User: The target is a DUF3284 domain-containing protein from Bacillota.
Target sequence: MQTTIRLNVNDKDLFEIMERSLLQEVNAQGKKQYKPSDIGKGFSYTKRSGKRQVKVHILNWKKPHLYEARFTSDQDMIEVAYQLDPISDRQVDVTYKEVYRKNGKDKSTFTTRLVEKKAVKQAVRMLKAVEKAIQEDHSS
Starting nanobody, numbered sequentially: EVQLVESGGGLVQTGDSLRLSCAASGSISGAVSVAWFRQAPGKQRELVARVLLSGKTAYADFAKVRFTISRDTAKQTVYLQMSSLRPEDTAVYYCAVLTFFGQYWGQGTQVTVSS

A model of the two together, with the target as the first chain:
């Protein structure tokens, strides 16, 4: 399932914040301190999400326009994509895509579409919160 | 996942000062913002102050004069210095961290200001 929203922020600024947040998550795992240059296609790490271990594998990393990753646990798989299409120096269209699959199922079901719909709504809320924070940082 | 622990709350009198602390379990240097919120009984949670990625600060109107937010990046800690406290400041105070992927909250610390 996917959605596109327009944000009144620069694509490079938005992607930089996503990169910083990703790097913070990676470095919180405590093994090694990674740099921005270490992040890219094929990079993998494991994180804990609640009681589950989740393997994260970066499928695409094309600054400042594309981030795609796969999240795998013992129960399910999630693929996400953020695609940033600049409109101007101050405006970007963000396409968020999420695909949820339980235990390696290839086909979407009604239940998986409900999970995806909820995740899309949450992603939009987070993107708007980040937009507001960038705008405040650029103003006074 | 970022874990946040607030401390420094308590019972104080009108006019007193308090310093709240928020210790993070990991680096907060990459956070989009770090903030203090408060929630009084029967009211909605409201922003008190935030520190943005650039280091700029923003305050709610009621906090602009009496409260100061700061952070110590070496200690991964955020502070709220509160002065000239009033009964209206009585609330649970929450630390919050906003990242691109989520917003994380501490458990809260109670501040009670008596007349």
């Amino acid at each position: 399932m996917q959605t596109t929203i327009r944000l009144n922020v620069n694509d490079k600024d938005l992607f930089e914040i996503m990169e910083r947040s990703l790097l913070q998550e990676v470095n919180a795992q405590g093994k090694k301190q990674y740099k921005p240059s270490d992040i890219g296609k094929g990079f993998s790490y494991t994180k804990r999400s609640g009681k589950r271990q989740v393997k994260v594998h970066i499928l695409n990393w094309k600054k400042p326009h594309l981030y795609e990753a796969r999240f795998t646990s013992d129960q399910d798989m999630i693929e996400v994509a953020y695609q940033l299409d600049p409109i101007s120096d101050r405006q970007v269209d963000v396409t968020y895509k999420e695909v949820y699959r339980k235990n390696g199922k290839d086909k979407s079901t009604f239940t998986t579409r409900l999970v995806e719909k909820k995740a899309v709504k949450q992603a939009v809320r987070m993107l708007k919160a980040v937009e507001k924070a960038i705008q405040e940082d650029h103003s006074s | 996942e970022v874990q946040l622990v607030e401390s420094g709350g308590g019972l104080v009198q009108t006019g007193d000062s308090l310093r709240l602390s928020c210790a993070a379990s990991g680096s907060i240097s990459g956070a989009v913002s770090v903030a203090w919120f408060r929630q009084a009984p029967g009211k909605q949670r409201e922003l008190v102050a935030r520190v943005l990625l650039s280091g700029k600060t923003a305050y709610a109107d009621f906090a602009k004069v009496r409260f100061t937010i700061s952070r110590d990046t070496a200690k991964q800690t955020v502070y709220l210095q509160m002065s000239s406290l009033r009964p209206e400041d009585t609330a649970v105070y929450y630390c919050a961290v906003l990242t691109f992927f989520g917003q994380y909250w501490g458990q809260g610390t109670q501040v009670t200001v008596s007349s």

Reply: Every structure and outcome here comes from a model's prediction, not from an experiment.

User: Is the S27R+S54A candidate predicted to bind more strongly than the start?

Reply: No, more weakly. In the binder's CDR1, R27 keeps the backbone hydrogen bond to target Q24. In CDR2, S54 hydrogen-bonds to target D137 through both backbone and side chain, whereas alanine, lacking a hydroxyl, only grazes it. That loss is the likelier cause, though neither substitution is tested alone. The start remains the parent sequence.

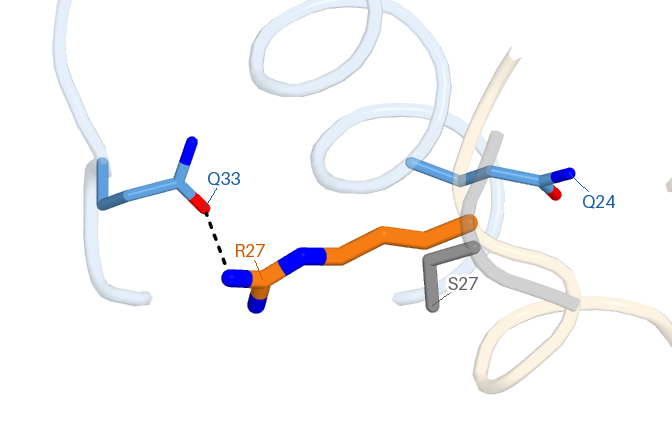
S27R near target Q24 and Q33, with the old side chain gray, the new one orange and target residues blue. Here and below, any dashes link polar atoms that lie close in one sampled model; a bond that most other predictions lack is treated as absent in the text.

User: Claim: S54Y+L98I improves predicted binding. Agree or disagree?

Reply: Disagree; it is far worse. The parent sequence holds target D137 with S54 and rests CDR3's L98 against target A129. The candidate cannot be placed reliably, so its contacts offer no explanation, although tyrosine may be too bulky to replace serine.

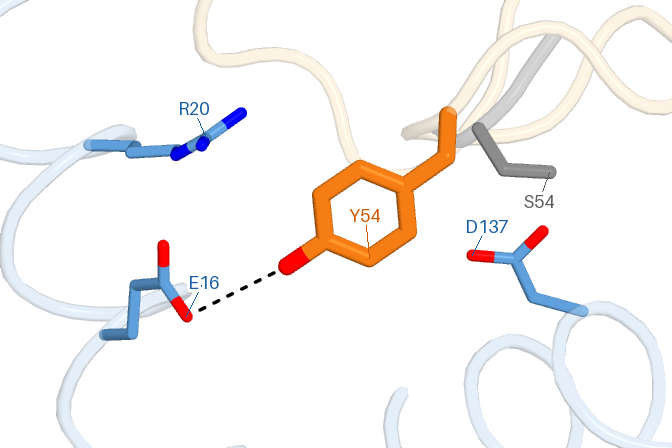
S54Y with target E16, R20 and D137.

User: Does G30L+F101L increase predicted binding, decrease it or leave it unchanged?

Reply: It decreases it. In CDR1, L30 reaches target R20, L23 and Q24, improving on glycine's faint contact. But CDR3's F101 lies against target M18, S21, L22 and Y67, while leucine meets only S21 and E25. Binder T99 gains target S21, but F100 loses L14 and I17. The lost hydrophobic contact probably outweighs the gains.

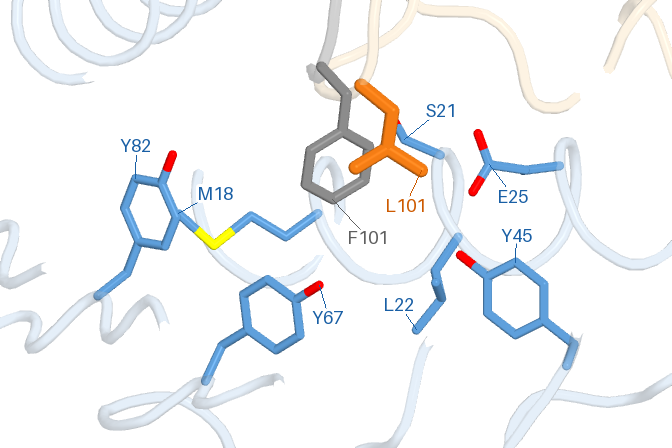
F101L with target M18, S21, L22, E25 and Y67.

User: Is S54E+F100M expected to be a stronger binder?

Reply: No, a far weaker one, with no dependable placement. CDR3's F100 normally nestles among target L14, I17, M18, Y82, L127 and V130. Methionine gives up its rigid ring, and glutamate at 54 could repel target D137, but the two effects cannot be separated.

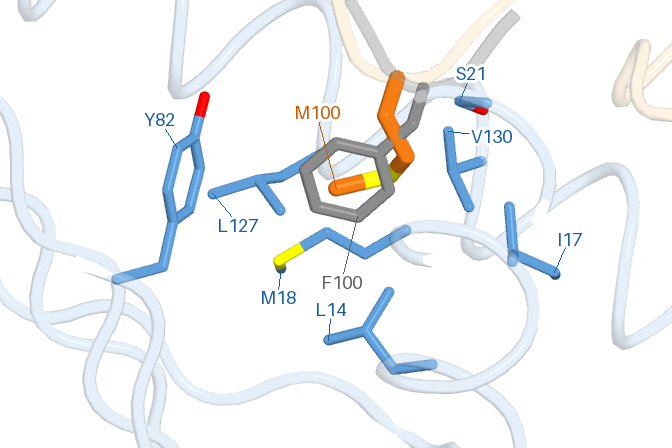
F100M with target L14, I17, M18, Y82, L127 and V130.

User: Suppose I say F100I+F101I binds better in the model. Do you agree?

Reply: No, it binds far worse, and the nanobody shifts. I100 keeps only target M18 from its hydrophobic cluster and makes a backbone hydrogen bond to Y82, while I101 moves to target F71. Binder E1 and G30 find new hydrogen bonds, but S27 and S54 lose their backbone bonds to target Q24 and D137. Short, branched side chains apparently cannot replace both rings.

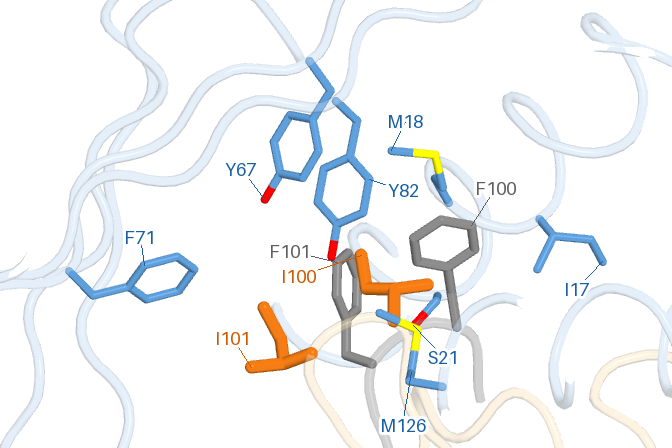
F100I+F101I with target M18, Y67, F71 and Y82.

User: How would you classify the predicted effect of S27Y+G30S?

Reply: Binding increases, and this becomes the parent sequence. Y27 replaces serine's backbone bond to target Q24 with a side-chain hydrogen bond and close contact. S30 also settles against Q24, which glycine only brushes, and binder K56 gains a hydrogen bond to target S139. A closer fit around Q24 plausibly helps, though the credit belongs to the pair.

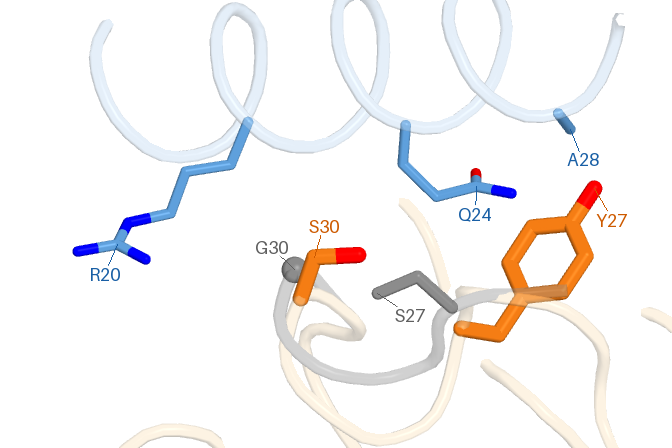
S27Y+G30S with target R20, Q24 and A28.

User: Does R50Y+F101Y give a stronger predicted binder?

Reply: No, it binds about as well. In CDR2, Y50 trades arginine's salt bridge with target E136 for a hydrogen bond and packing. Y101 keeps the ring's contacts and adds a hydrogen bond to target M18's backbone, while binder S30 gains target R20. The changes may cancel or each matter little. The parent sequence stays.

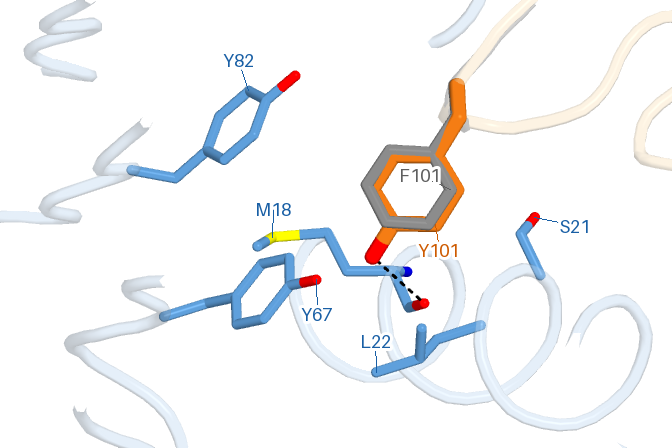
F101Y with target M18, S21, L22 and Y67.

User: Claim: V32Y+L52I is modelled to beat the parent sequence. Agree or disagree?

Reply: Disagree; it is far worse. CDR1's V32 only skims target I17 and A133, and CDR2's L52 leans on target E136 and D137. Tyrosine may overfill the space at 32, or isoleucine's branching may suit 52 poorly, but without a trustworthy structure these are guesses.

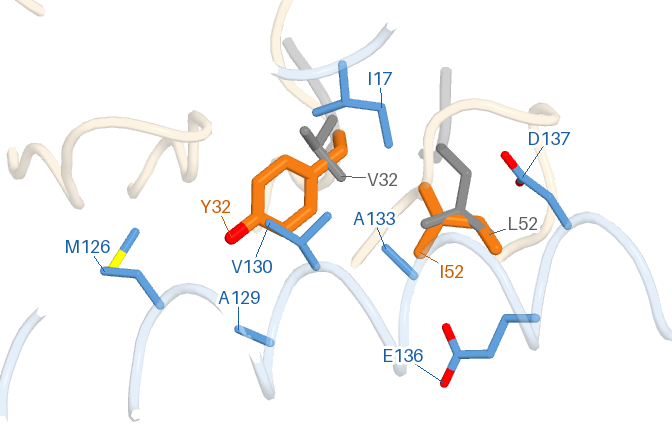
V32Y+L52I with target I17, A133, E136 and D137.

User: With V32L+L52Y, is predicted binding increased, decreased or unchanged?

Reply: Increased, making this the parent sequence. One carbon larger than valine, L32 fits against target I17, V130, A133 and I134, apparently filling a hydrophobic gap between helices. Y52 keeps leucine's contacts with target E136 and D137, adds A133 and hydrogen-bonds to E136. Either substitution or both could be responsible.

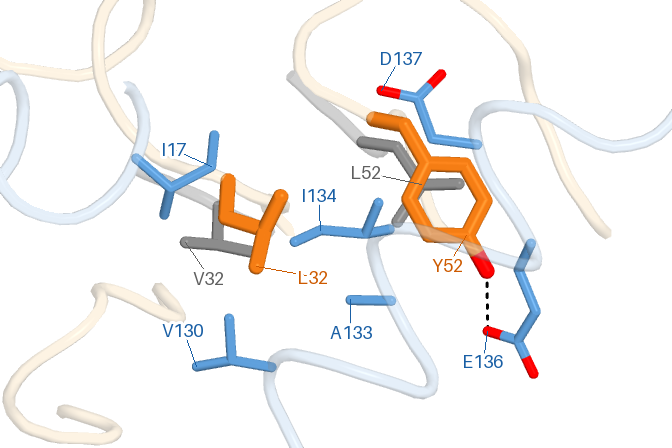
V32L+L52Y with target I17, V130, A133, I134, E136 and D137.

User: Is L98Q+F100G a stronger binder in the predictions?

Reply: No, it is far weaker. Binder position 98 now makes only glancing contact near target M126 and A129, as leucine or glutamine. G100 keeps the backbone hydrogen bond to target S21 but loses all packing with L14, I17, M18, Y82 and L127. Emptying that pocket is the likely cost.

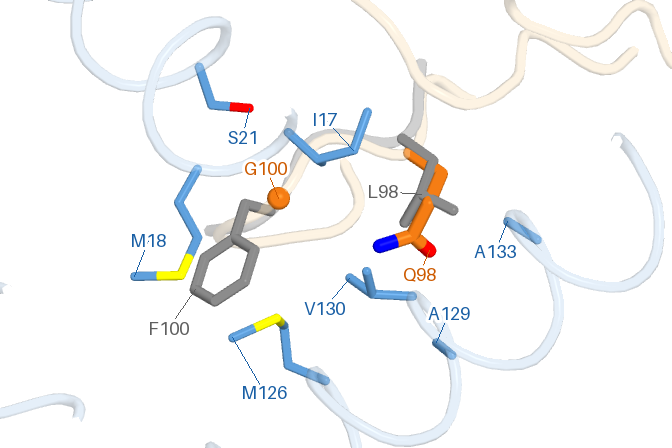
L98Q+F100G with target I17, M18, S21, M126 and A129.

User: Would you agree that Y52R+F100E improves predicted binding?

Reply: I disagree; it is far worse, and no convincing complex emerges. Arginine might pair with target E136 or D137, but it gives up the Y52 ring that lies against them. Glutamate would bring a charge into F100's hydrophobic pocket, which is usually costly, though its share is unknown.

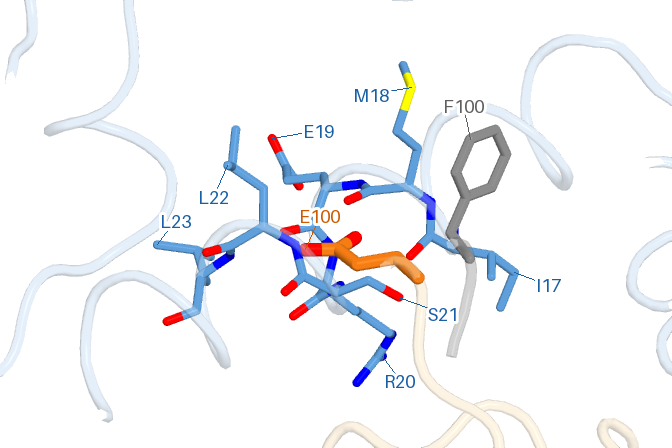
F100E, laid onto the parent sequence's pose, with target I17, M18, S21 and L22.

User: Classify the predicted effect of R50H+F101L on binding.

Reply: Sharply decreased. Binder R50 by now has only marginal contact with target E136, and H50 has no consistent partner. L101 again abandons target M18, L22 and Y67, touching just S21 and E25. Since tyrosine preserves those contacts, the missing ring is the main suspect.

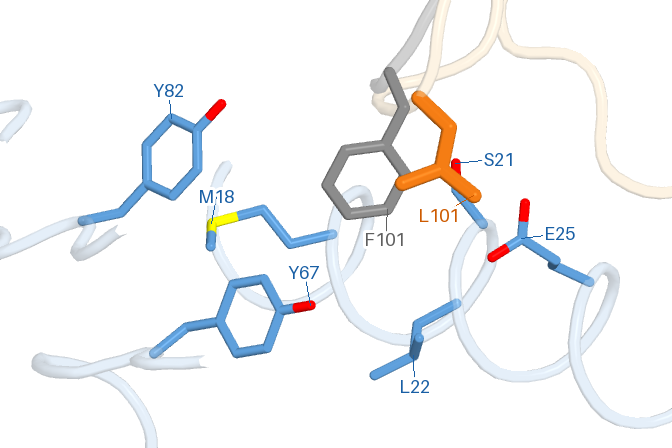
F101L with target M18, S21, L22, E25 and Y67.

User: Is Y27N+L53R predicted to bind more tightly?

Reply: No, far more weakly. N27 replaces tyrosine's packing against target Q24 with a backbone hydrogen bond. CDR2's L53 lies against target R20; arginine puts a like charge there while forming a salt bridge with target D137. Binder Y52 and S54 lose hydrogen bonds to E136 and D137, respectively, so the new bridge may come at its neighbors' expense.

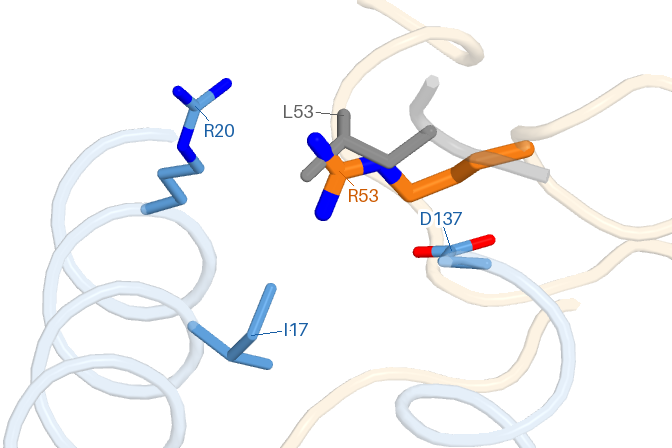
L53R with target I17, R20 and D137.

User: Claim: L32Q+F100M is a better predicted binder. Agree or disagree?

Reply: Disagree; it is far worse. Polar Q32 loses all of leucine's hydrophobic contacts, while M100 keeps most of phenylalanine's, though not target Y82. Binder V2 also replaces Y27 against target Q24. The contacts point toward position 32, without clearing methionine.

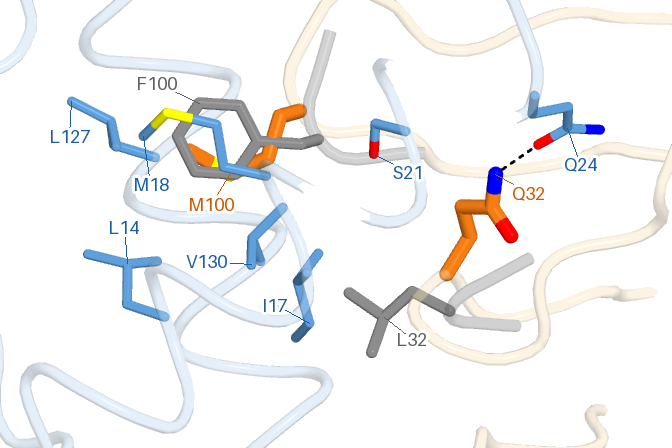
L32Q+F100M with target L14, I17, M18, L127 and V130.

User: Does L53I+T99N raise predicted binding, lower it or leave it unchanged?

Reply: It raises it, so both substitutions are kept. I53 retains target R20 and adds I17. In CDR3, T99 hardly reaches the target, whereas N99 rests against S21 and hydrogen-bonds to Q24. Binder Y27 gives up packing against Q24 and bonds to target Q33, while framework V2 and S25 meet target Q24 and A28. The gain may be spread across these changes.

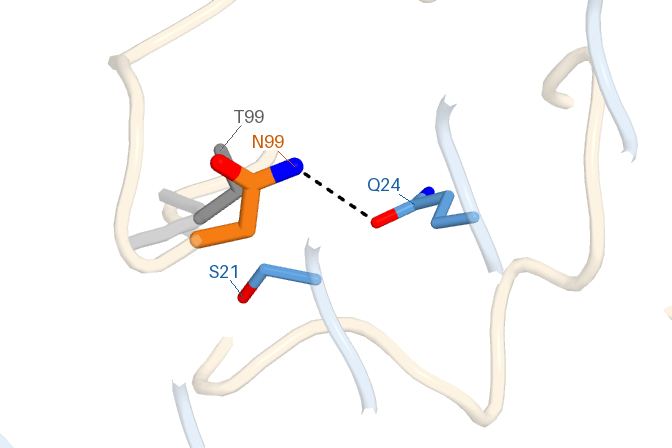
T99N with target S21 and Q24.

User: Which design is best overall, and what does this target want?

Reply: The best carries S27Y+G30S+V32L+L52Y+L53I+T99N. It is predicted to bind far better than the start, with a confidently modelled interface.

Its sequence: EVQLVESGGGLVQTGDSLRLSCAASGYISSALSVAWFRQAPGKQRELVARVYISGKTAYADFAKVRFTISRDTAKQTVYLQMSSLRPEDTAVYYCAVLNFFGQYWGQGTQVTVSS

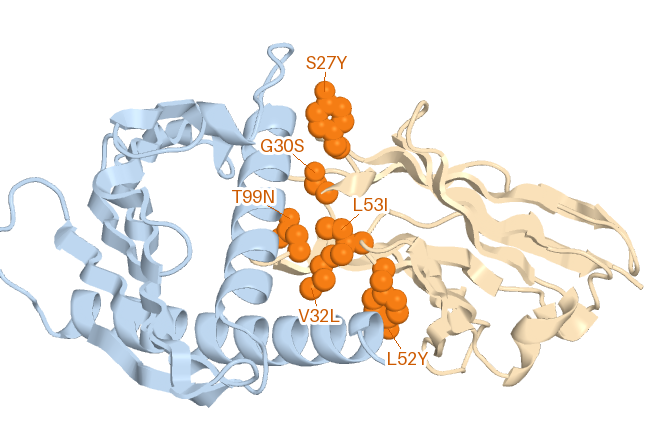
The whole complex, with the target pale blue, the binder pale orange and side chains that differ from the start as orange spheres.

The predictions favor a hydrophobic center against the target's helices. Binder F100 fills the pocket around target L14, I17, M18, Y82 and L127, an aromatic ring at 101 covers M18, L22 and Y67, and L32 fits between I17 and V130, A133 and I134.

Around that center, they favor mostly uncharged hydrogen-bonding side chains: binder Y52 and S54 at target E136 and D137, and Y27 and N99 near Q33 and Q24. Small S30 and aliphatic I53 lie against target R20, and K56 holds the tail at S139.

They disfavor candidates that lose the ring at binder 100 or 101, put tyrosine or glutamine at 32, replace S54, or bring arginine to 52 or 53. Because substitutions always come in pairs, these single-position preferences remain inferences.